Point mutations in a nanobody designed against an EthD domain-containing protein

A loop proline was the most distinctive residue of the site on the target, an EthD domain-containing protein. The starting nanobody gathered its CDR1 and CDR2 loops around this proline, while CDR3 reached toward neighbouring helices and strands.

Target sequence: MARYSMLVLSRPVAGQDEAYNDWYQNTHLQQIVSLPGFVSAQRFKLRVNMRGENAYPYAAIYEIDTDDVDAAFAALEKASSDGSLIMAPAFDTETVYASIYEPLGEPVCESSAESEQGDDGG

Starting nanobody: EVQLVESGGGLVQPGGSLRLSCAASGGTSSYGIDGWFRQAPGKEREFVAAITPSTGDTAYADSVKGRFTISADNSKNTAYLQMNSLKPEDTAVYYCAKKGFYFPIDWGQGTLVTVSS

Here is the predicted structure of the unmutated complex.
Amino acid sequence: MARYSMLVLSRPVAGQDEAYNDWYQNTHLQQIVSLPGFVSAQRFKLRVNMRGENAYPYAAIYEIDTDDVDAAFAALEKASSDGSLIMAPAFDTETVYASIYEPLGEPVCESSAESEQGDDGG
Amino acid sequence: EVQLVESGGGLVQPGGSLRLSCAASGGTSSYGIDGWFRQAPGKEREFVAAITPSTGDTAYADSVKGRFTISADNSKNTAYLQMNSLKPEDTAVYYCAKKGFYFPIDWGQGTLVTVSS
Repeated sequence: MARYSMLVLSRPVAGQDEAYNDWYQNTHLQQIVSLPGFVSAQRFKLRVNMRGENAYPYAAIYEIDTDDVDAAFAALEKASSDGSLIMAPAFDTETVYASIYEPLGEPVCESSAESEQGDDGG
Repeated sequence: EVQLVESGGGLVQPGGSLRLSCAASGGTSSYGIDGWFRQAPGKEREFVAAITPSTGDTAYADSVKGRFTISADNSKNTAYLQMNSLKPEDTAVYYCAKKGFYFPIDWGQGTLVTVSS
């Protein structure tokens, strides 16, 4: 099993934010995480645009845990075209960014080990 | 592969009406978004309207809200755009589109709508 992340950057059709957010939060995330290999999803709203133009106002990050990421991708593709997913007209399909990324190593975290303690033992 | 064919375009006077049709054929039946886009000369393509055929939910660009109505006939695999109170600014090539969400949009070839006195 390997963990992958699907990053989706998107925006509502202009003036349709409420319908887009309601559908995304209350319908779409659950439908995606019900697909084979998908294990979690979280949405984010842009808080600070640090650099660049045309920042997306919303992001979704999905965790995929599978021994066959190509099968997970194929399941998403099939669900997107066969009526298994409820699609929202408030979703701007022309500007969406969606990609699946593989990890390049373990997450790097601030050490929780008490690294300052080892020198006292002499 | 899905093939999309638009029809119903033409020349109309300001204040007039037209109804565009988009028939889908080939490929498997799809419940994706049926949408309409338009491109005026020298401008970028812009969103006009979309419908989710399975739920009937719709969205419209602000510039057409209240004047245009999108609908779908699932039994004919066809979407419609009723355009009322047309203005010269609505002159464009209108394209229908299907799917696109996480995957590339299927586009029709376009039908010209000209609104002029």

All structures and outcomes reported here were computed predictions, and none was tested experimentally. Residues are numbered sequentially along each chain, without an antibody numbering scheme, and the proline is target P89. Each candidate carried one binder mutation and was compared with the reference, the best design up to that point.

(1) The first candidate changed F to P at position 101 in CDR3, where the phenylalanine lay against target W23, H28, M87, F91 and T93. The mutation was annotated as affinity-reducing in the prediction. Proline touched only target S80 and M87, and binder I33 lost target A88. In this design, the interface probably depended on the broad reach of the aromatic ring.

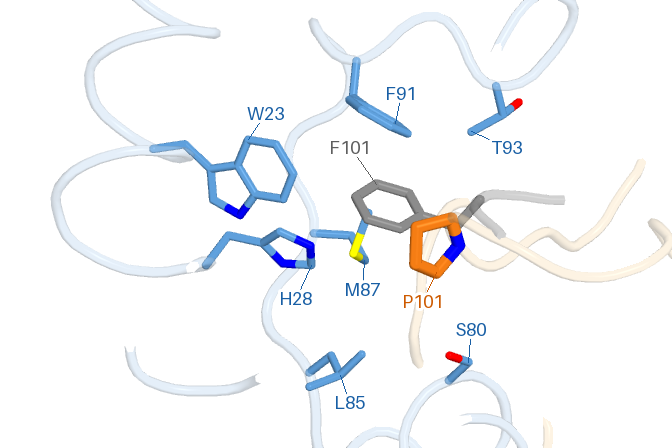
F to P at position 101, with the old side chain in gray, the new one in orange and target residues, including W23, H28, M87 and F91, in blue. Each close-up shows one of several predicted models, with close polar atoms joined by dashes; only those that persist from model to model count as bonds in the text.

(2) D was changed to E at position 57 in CDR2, where the aspartate rested on target P89. After this mutation, the binder was predicted to bind more loosely. No reliable binding arrangement emerged, so new contacts could not be assigned. Because the charge was preserved, the extra length may have been the difficulty.

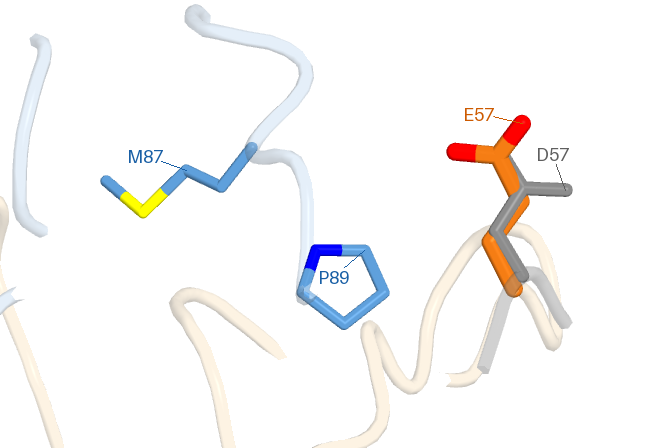
D to E at position 57, beside target M87 and P89.

(3) The same aspartate on target P89 was next shortened, D to S at position 57. This candidate merited a look because it impaired modelled binding. Its placement on the target was also uncertain. Taken with the glutamate result, this suggested that both the size and the charge of aspartate suited the position.

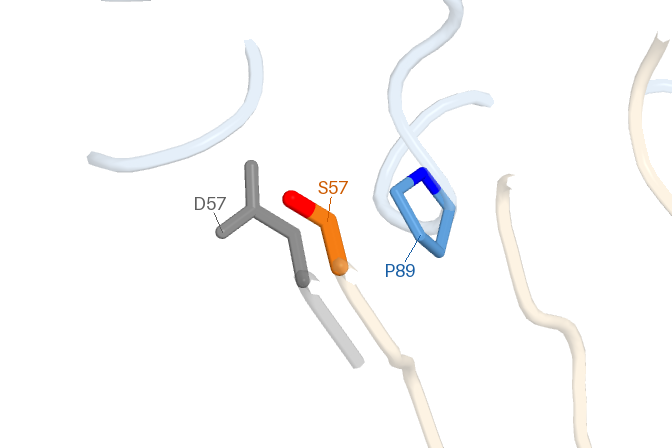
D to S at position 57, beside target P89.

(4) I was changed to T at position 33 in CDR1, where the isoleucine covered target M87, A88 and P89. Of note, predicted affinity weakened greatly. The complex could not be modelled with confidence, but a smaller, more polar side chain would plausibly cover this nonpolar stretch of loop less well.

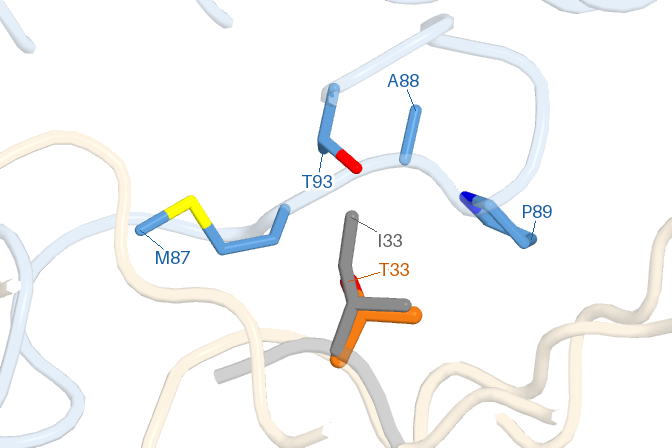
I to T at position 33, overlaid on the earlier design's pose, with target M87, A88, P89 and T93.

(5) K was changed to L at position 99 in CDR3, where the lysine had no consistent contact with the target. The computed effect was classed as strongly affinity-enhancing, and this candidate became the reference. Leucine settled against target T93, and the backbone of binder G100 formed a hydrogen bond to the same residue. Binder I33 exchanged target A88 for F91, binder F101 reached target V8, and binder Y31 left target D82 and G83. Replacing a flexible, charged side chain with a nonpolar one probably let CDR3 sit more snugly on the target loop.

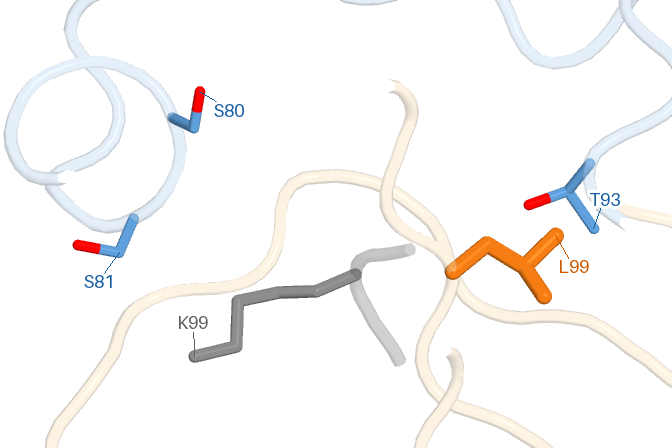
K to L at position 99, with target S80, S81 and T93.

(6) With L99 in place, I was changed to L at position 51, a CDR2 residue that only grazed target P89. After the mutation, the binder was expected to bind about as before, and the reference was retained. Leucine made the same marginal contact, so side-chain shape here apparently mattered little to the interface.

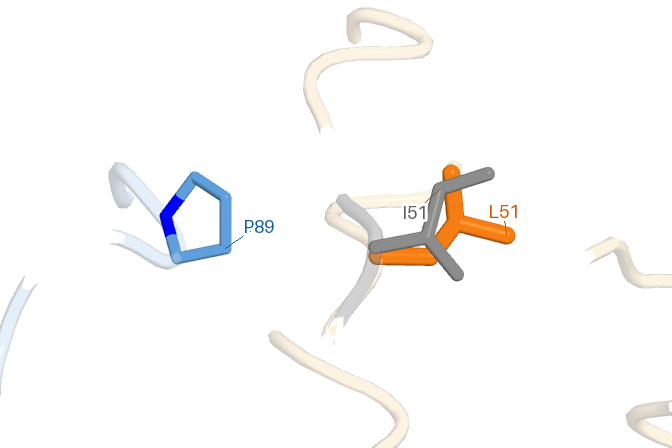
I to L at position 51, near target P89.

(7) F was changed to R at position 103 in CDR3, where the ring lay along a target helix at F73, L76, E77 and S80. The mutation was of interest because it impaired predicted binding. Arginine merely brushed target S81. Among other shifts, binder G100 lost its hydrogen bond to target T93, and binder Y31 and I33 reverted to their starting contacts. In this reference, the ring may have helped hold CDR3 in position.

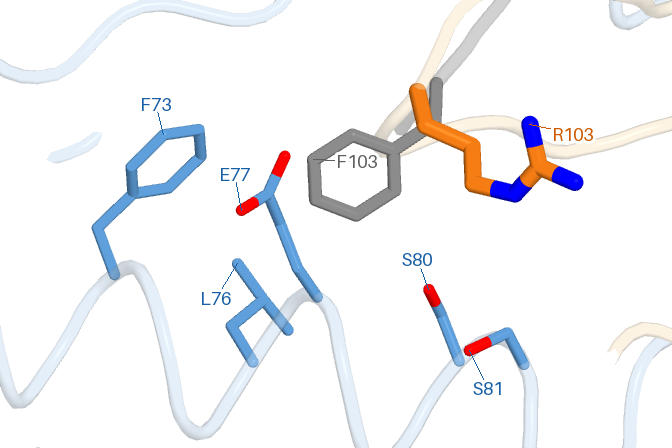
F to R at position 103, with target F73, L76, E77, S80 and S81.

(8) I was changed to N at position 105 in CDR3, where the isoleucine touched target T93 and E94. The mutation was noted to improve predicted affinity, and the reference now carried both L99 and N105. Asparagine formed a hydrogen bond to target T93, while binder G100 lost its own bond to that residue and binder I33 drew away from target P89 and F91. A polar amide probably suited the threonine hydroxyl and neighbouring glutamate better than a hydrocarbon did.

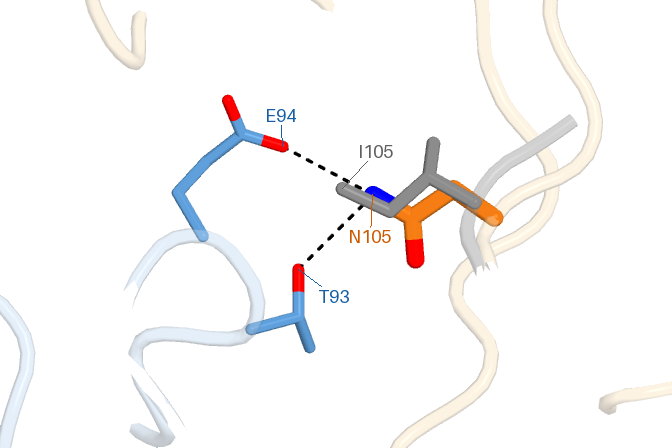
I to N at position 105, beside target T93 and E94.

(9) A was changed to D at position 59 in CDR2, where the methyl group sat against target P89. The prediction marked this mutation as strongly affinity-reducing. No dependable pose was obtained. A likely explanation was that a larger, charged group fitted badly against the proline ring, which offers no polar partner to make up for lost water.

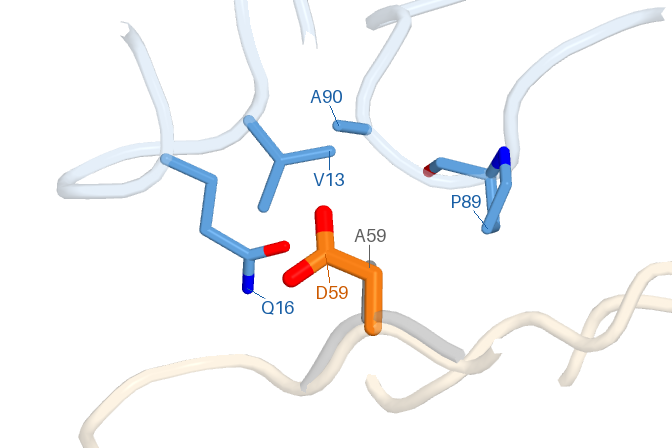
A to D at position 59, overlaid on the earlier design's pose, with target V13, Q16, P89 and A90.

(10) F to P at position 101 was repeated in the current reference, where the phenylalanine contacted target W23, M87, A88, F91 and T93. After this mutation, modelled binding stayed about the same, and the reference was kept. Proline retained target M87 and F91, and binder Y31 gained target S80. The contrast with candidate 1 suggested that the ring mattered less once L99 and N105 were present, although their separate roles in this tolerance were not resolved.

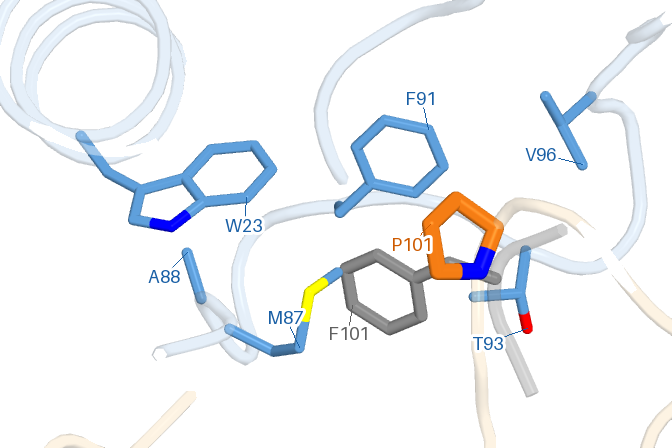
F to P at position 101, with target W23, M87, A88, F91 and T93.

(11) T was changed to V at position 52 in CDR2, where the threonine formed a hydrogen bond to the backbone of target M87. The candidate deserved attention because computed binding was impaired. Valine lacked that bond and leaned on target A88 and P89. It has nearly the shape of threonine, so its short, branched side chain may have forced a methyl group into a spot better suited to a hydroxyl.

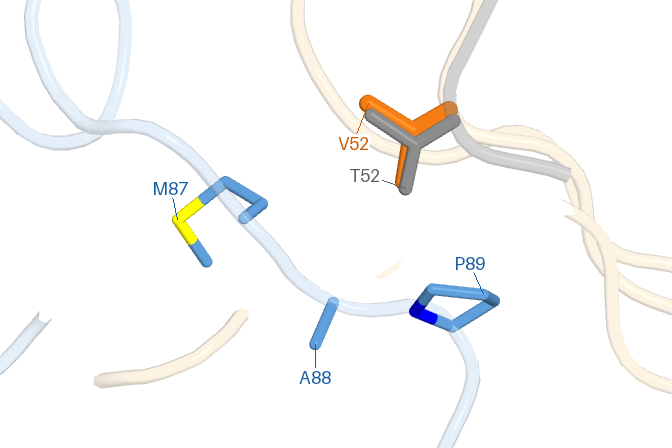
T to V at position 52, with target M87, A88 and P89.

(12) T to E at position 52 replaced the same hydrogen-bond partner of target M87. Notably, predicted affinity was left about as it was, and the mutation was not carried forward. Glutamate lay against target P89, as did binder I33; binder Y31 gained target S81, and binder Y102 lost target M6 and I32. The hydrogen bond thus appeared dispensable when a longer, flexible side chain allowed other contacts to form.

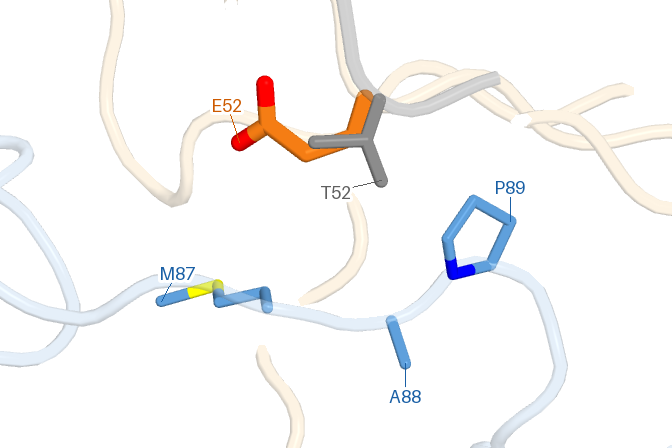
T to E at position 52, with target M87, A88 and P89.

(13) F was changed to H at position 101, replacing the ring that touched target W23, M87, A88, F91 and T93. The predicted effect was annotated as affinity-neutral, and the reference stood. Histidine kept target W23, M87 and F91 and formed a hydrogen bond to the backbone of target A88. That bond may have offset the smaller nonpolar surface, although the proline result had already indicated a tolerant position in this reference.

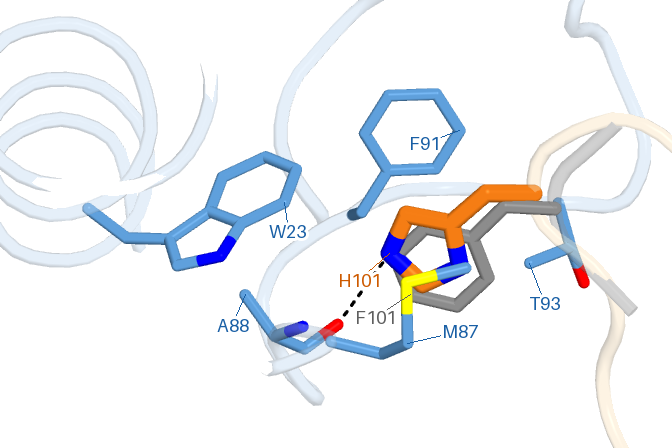
F to H at position 101, with target W23, M87, A88, F91 and T93.

(14) T was changed to M at position 52, again removing the hydroxyl that bonded to the backbone of target M87. After the mutation, the binder was predicted to bind much as before, so threonine remained. Methionine and binder I33 both met target P89, binder Y31 gained target D82, and binder Y102 lost target I32. The resemblance to glutamate suggested that flexibility counted for more than charge in a replacement here.

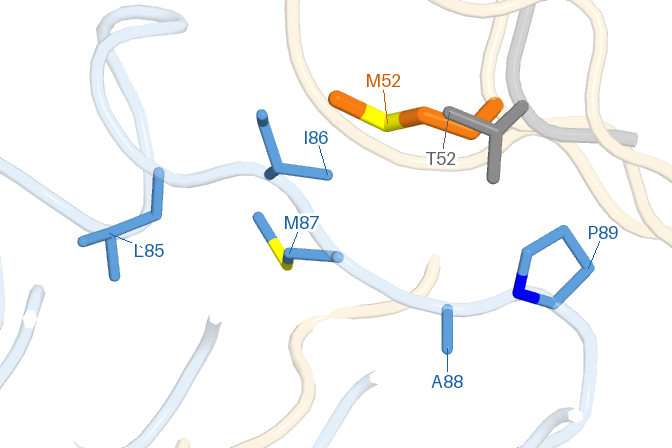
T to M at position 52, with target L85, I86, M87, A88 and P89.

(15) A was changed to W at position 50 in CDR2, where the alanine abutted target P89. This mutation was worth examining because it severely impaired predicted binding. Tryptophan still touched the proline, but binder D57 no longer did. In the binder framework, F47 lost target V13 and Y60 lost its backbone hydrogen bond to target Q16. The bulky ring probably wedged this part of the interface apart, and new CDR3 contacts with target L85 and A98 did not compensate.

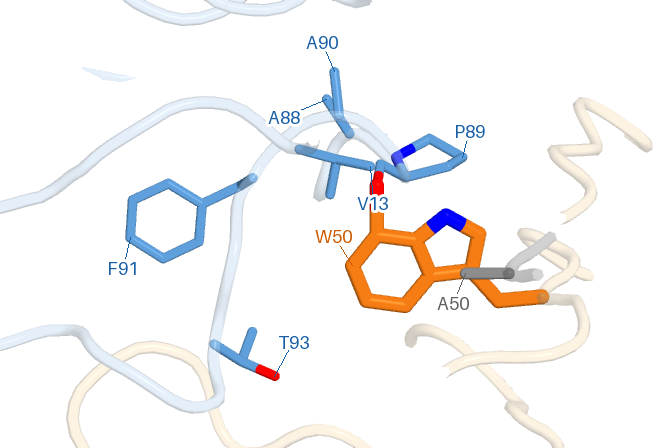
A to W at position 50, with target V13, A88, P89, A90 and F91.

(16) F to R at position 103 was repeated with N105 present, the phenylalanine still lying on target F73, L76, E77 and S80. Computed affinity was noted to be essentially unchanged, and the reference was kept. Arginine rested on target E77, binder Y31 and I33 gained target D82 and P89 respectively, and binder Y102 lost target I32. Proximity to the acidic glutamate, a contact absent in candidate 7, may have made up for the missing ring, although no salt bridge was seen.

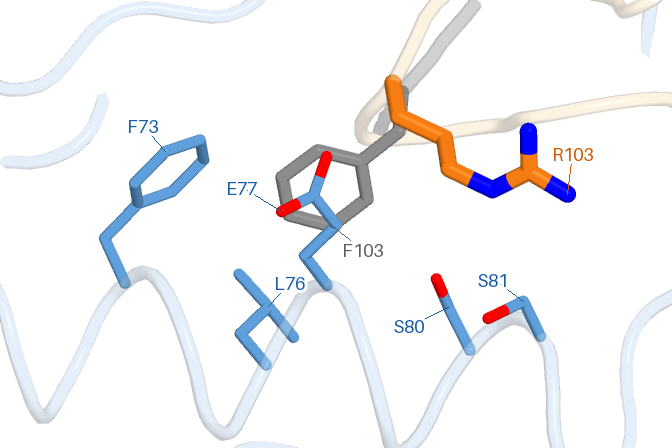
F to R at position 103, with target F73, L76, E77, S80 and S81.

(17) A to R at position 50 again replaced the methyl group against target P89. The mutation was classed as strongly affinity-reducing in the prediction. Arginine touched the proline and formed hydrogen bonds to the backbone of target P89 and F91. However, binder N105 lost its bond to target T93, and binder Y102 exchanged target I32 for A98. As with tryptophan, excess bulk was the likely cause, and new hydrogen bonds did not overcome it.

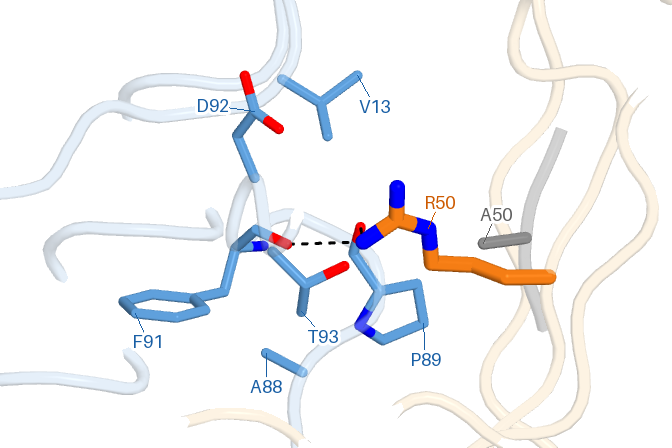
A to R at position 50, with target P89, F91, D92 and T93.

The best design overall was candidate 8, which combined K to L at position 99 with I to N at position 105. It was predicted to bind far better than the starting nanobody, and its interface was modelled with confidence.

Final nanobody: EVQLVESGGGLVQPGGSLRLSCAASGGTSSYGIDGWFRQAPGKEREFVAAITPSTGDTAYADSVKGRFTISADNSKNTAYLQMNSLKPEDTAVYYCAKLGFYFPNDWGQGTLVTVSS

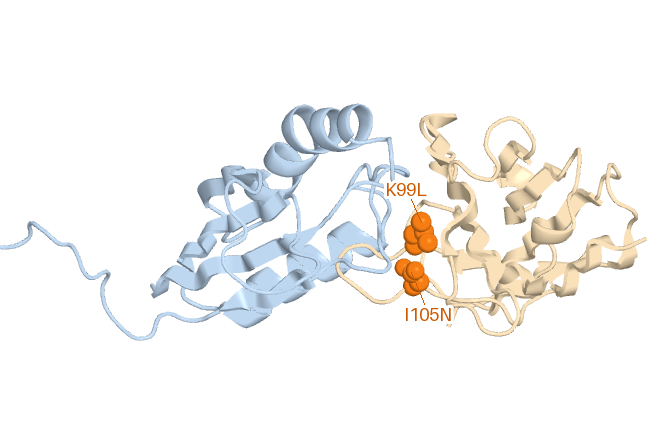
The whole final complex, with the target in pale blue, the binder in pale orange and the side chains that differ from the start as orange spheres.

The predictions favored a binder that met target T93 with a nonpolar leucine at position 99 and a hydrogen-bonding asparagine at position 105. Around the loop bearing target P89, they favored a close fit: isoleucine at binder position 33, small alanines at 50 and 59, and aspartate at 57. Bulk at 50, an acidic group at 59 and a smaller polar residue at 33 were the changes most to be avoided. Binder position 52 accepted threonine or a long, flexible side chain, whereas valine was disfavored.

Phenylalanines at binder positions 101 and 103 remained the safer choices, since replacements matched them only once both L99 and N105 were present and never surpassed them. Binder Y102, hydrogen-bonded to target H28, and framework F37, R45 and W107, grouped around target E94, also formed part of the modelled interface, but their preferences were not tested.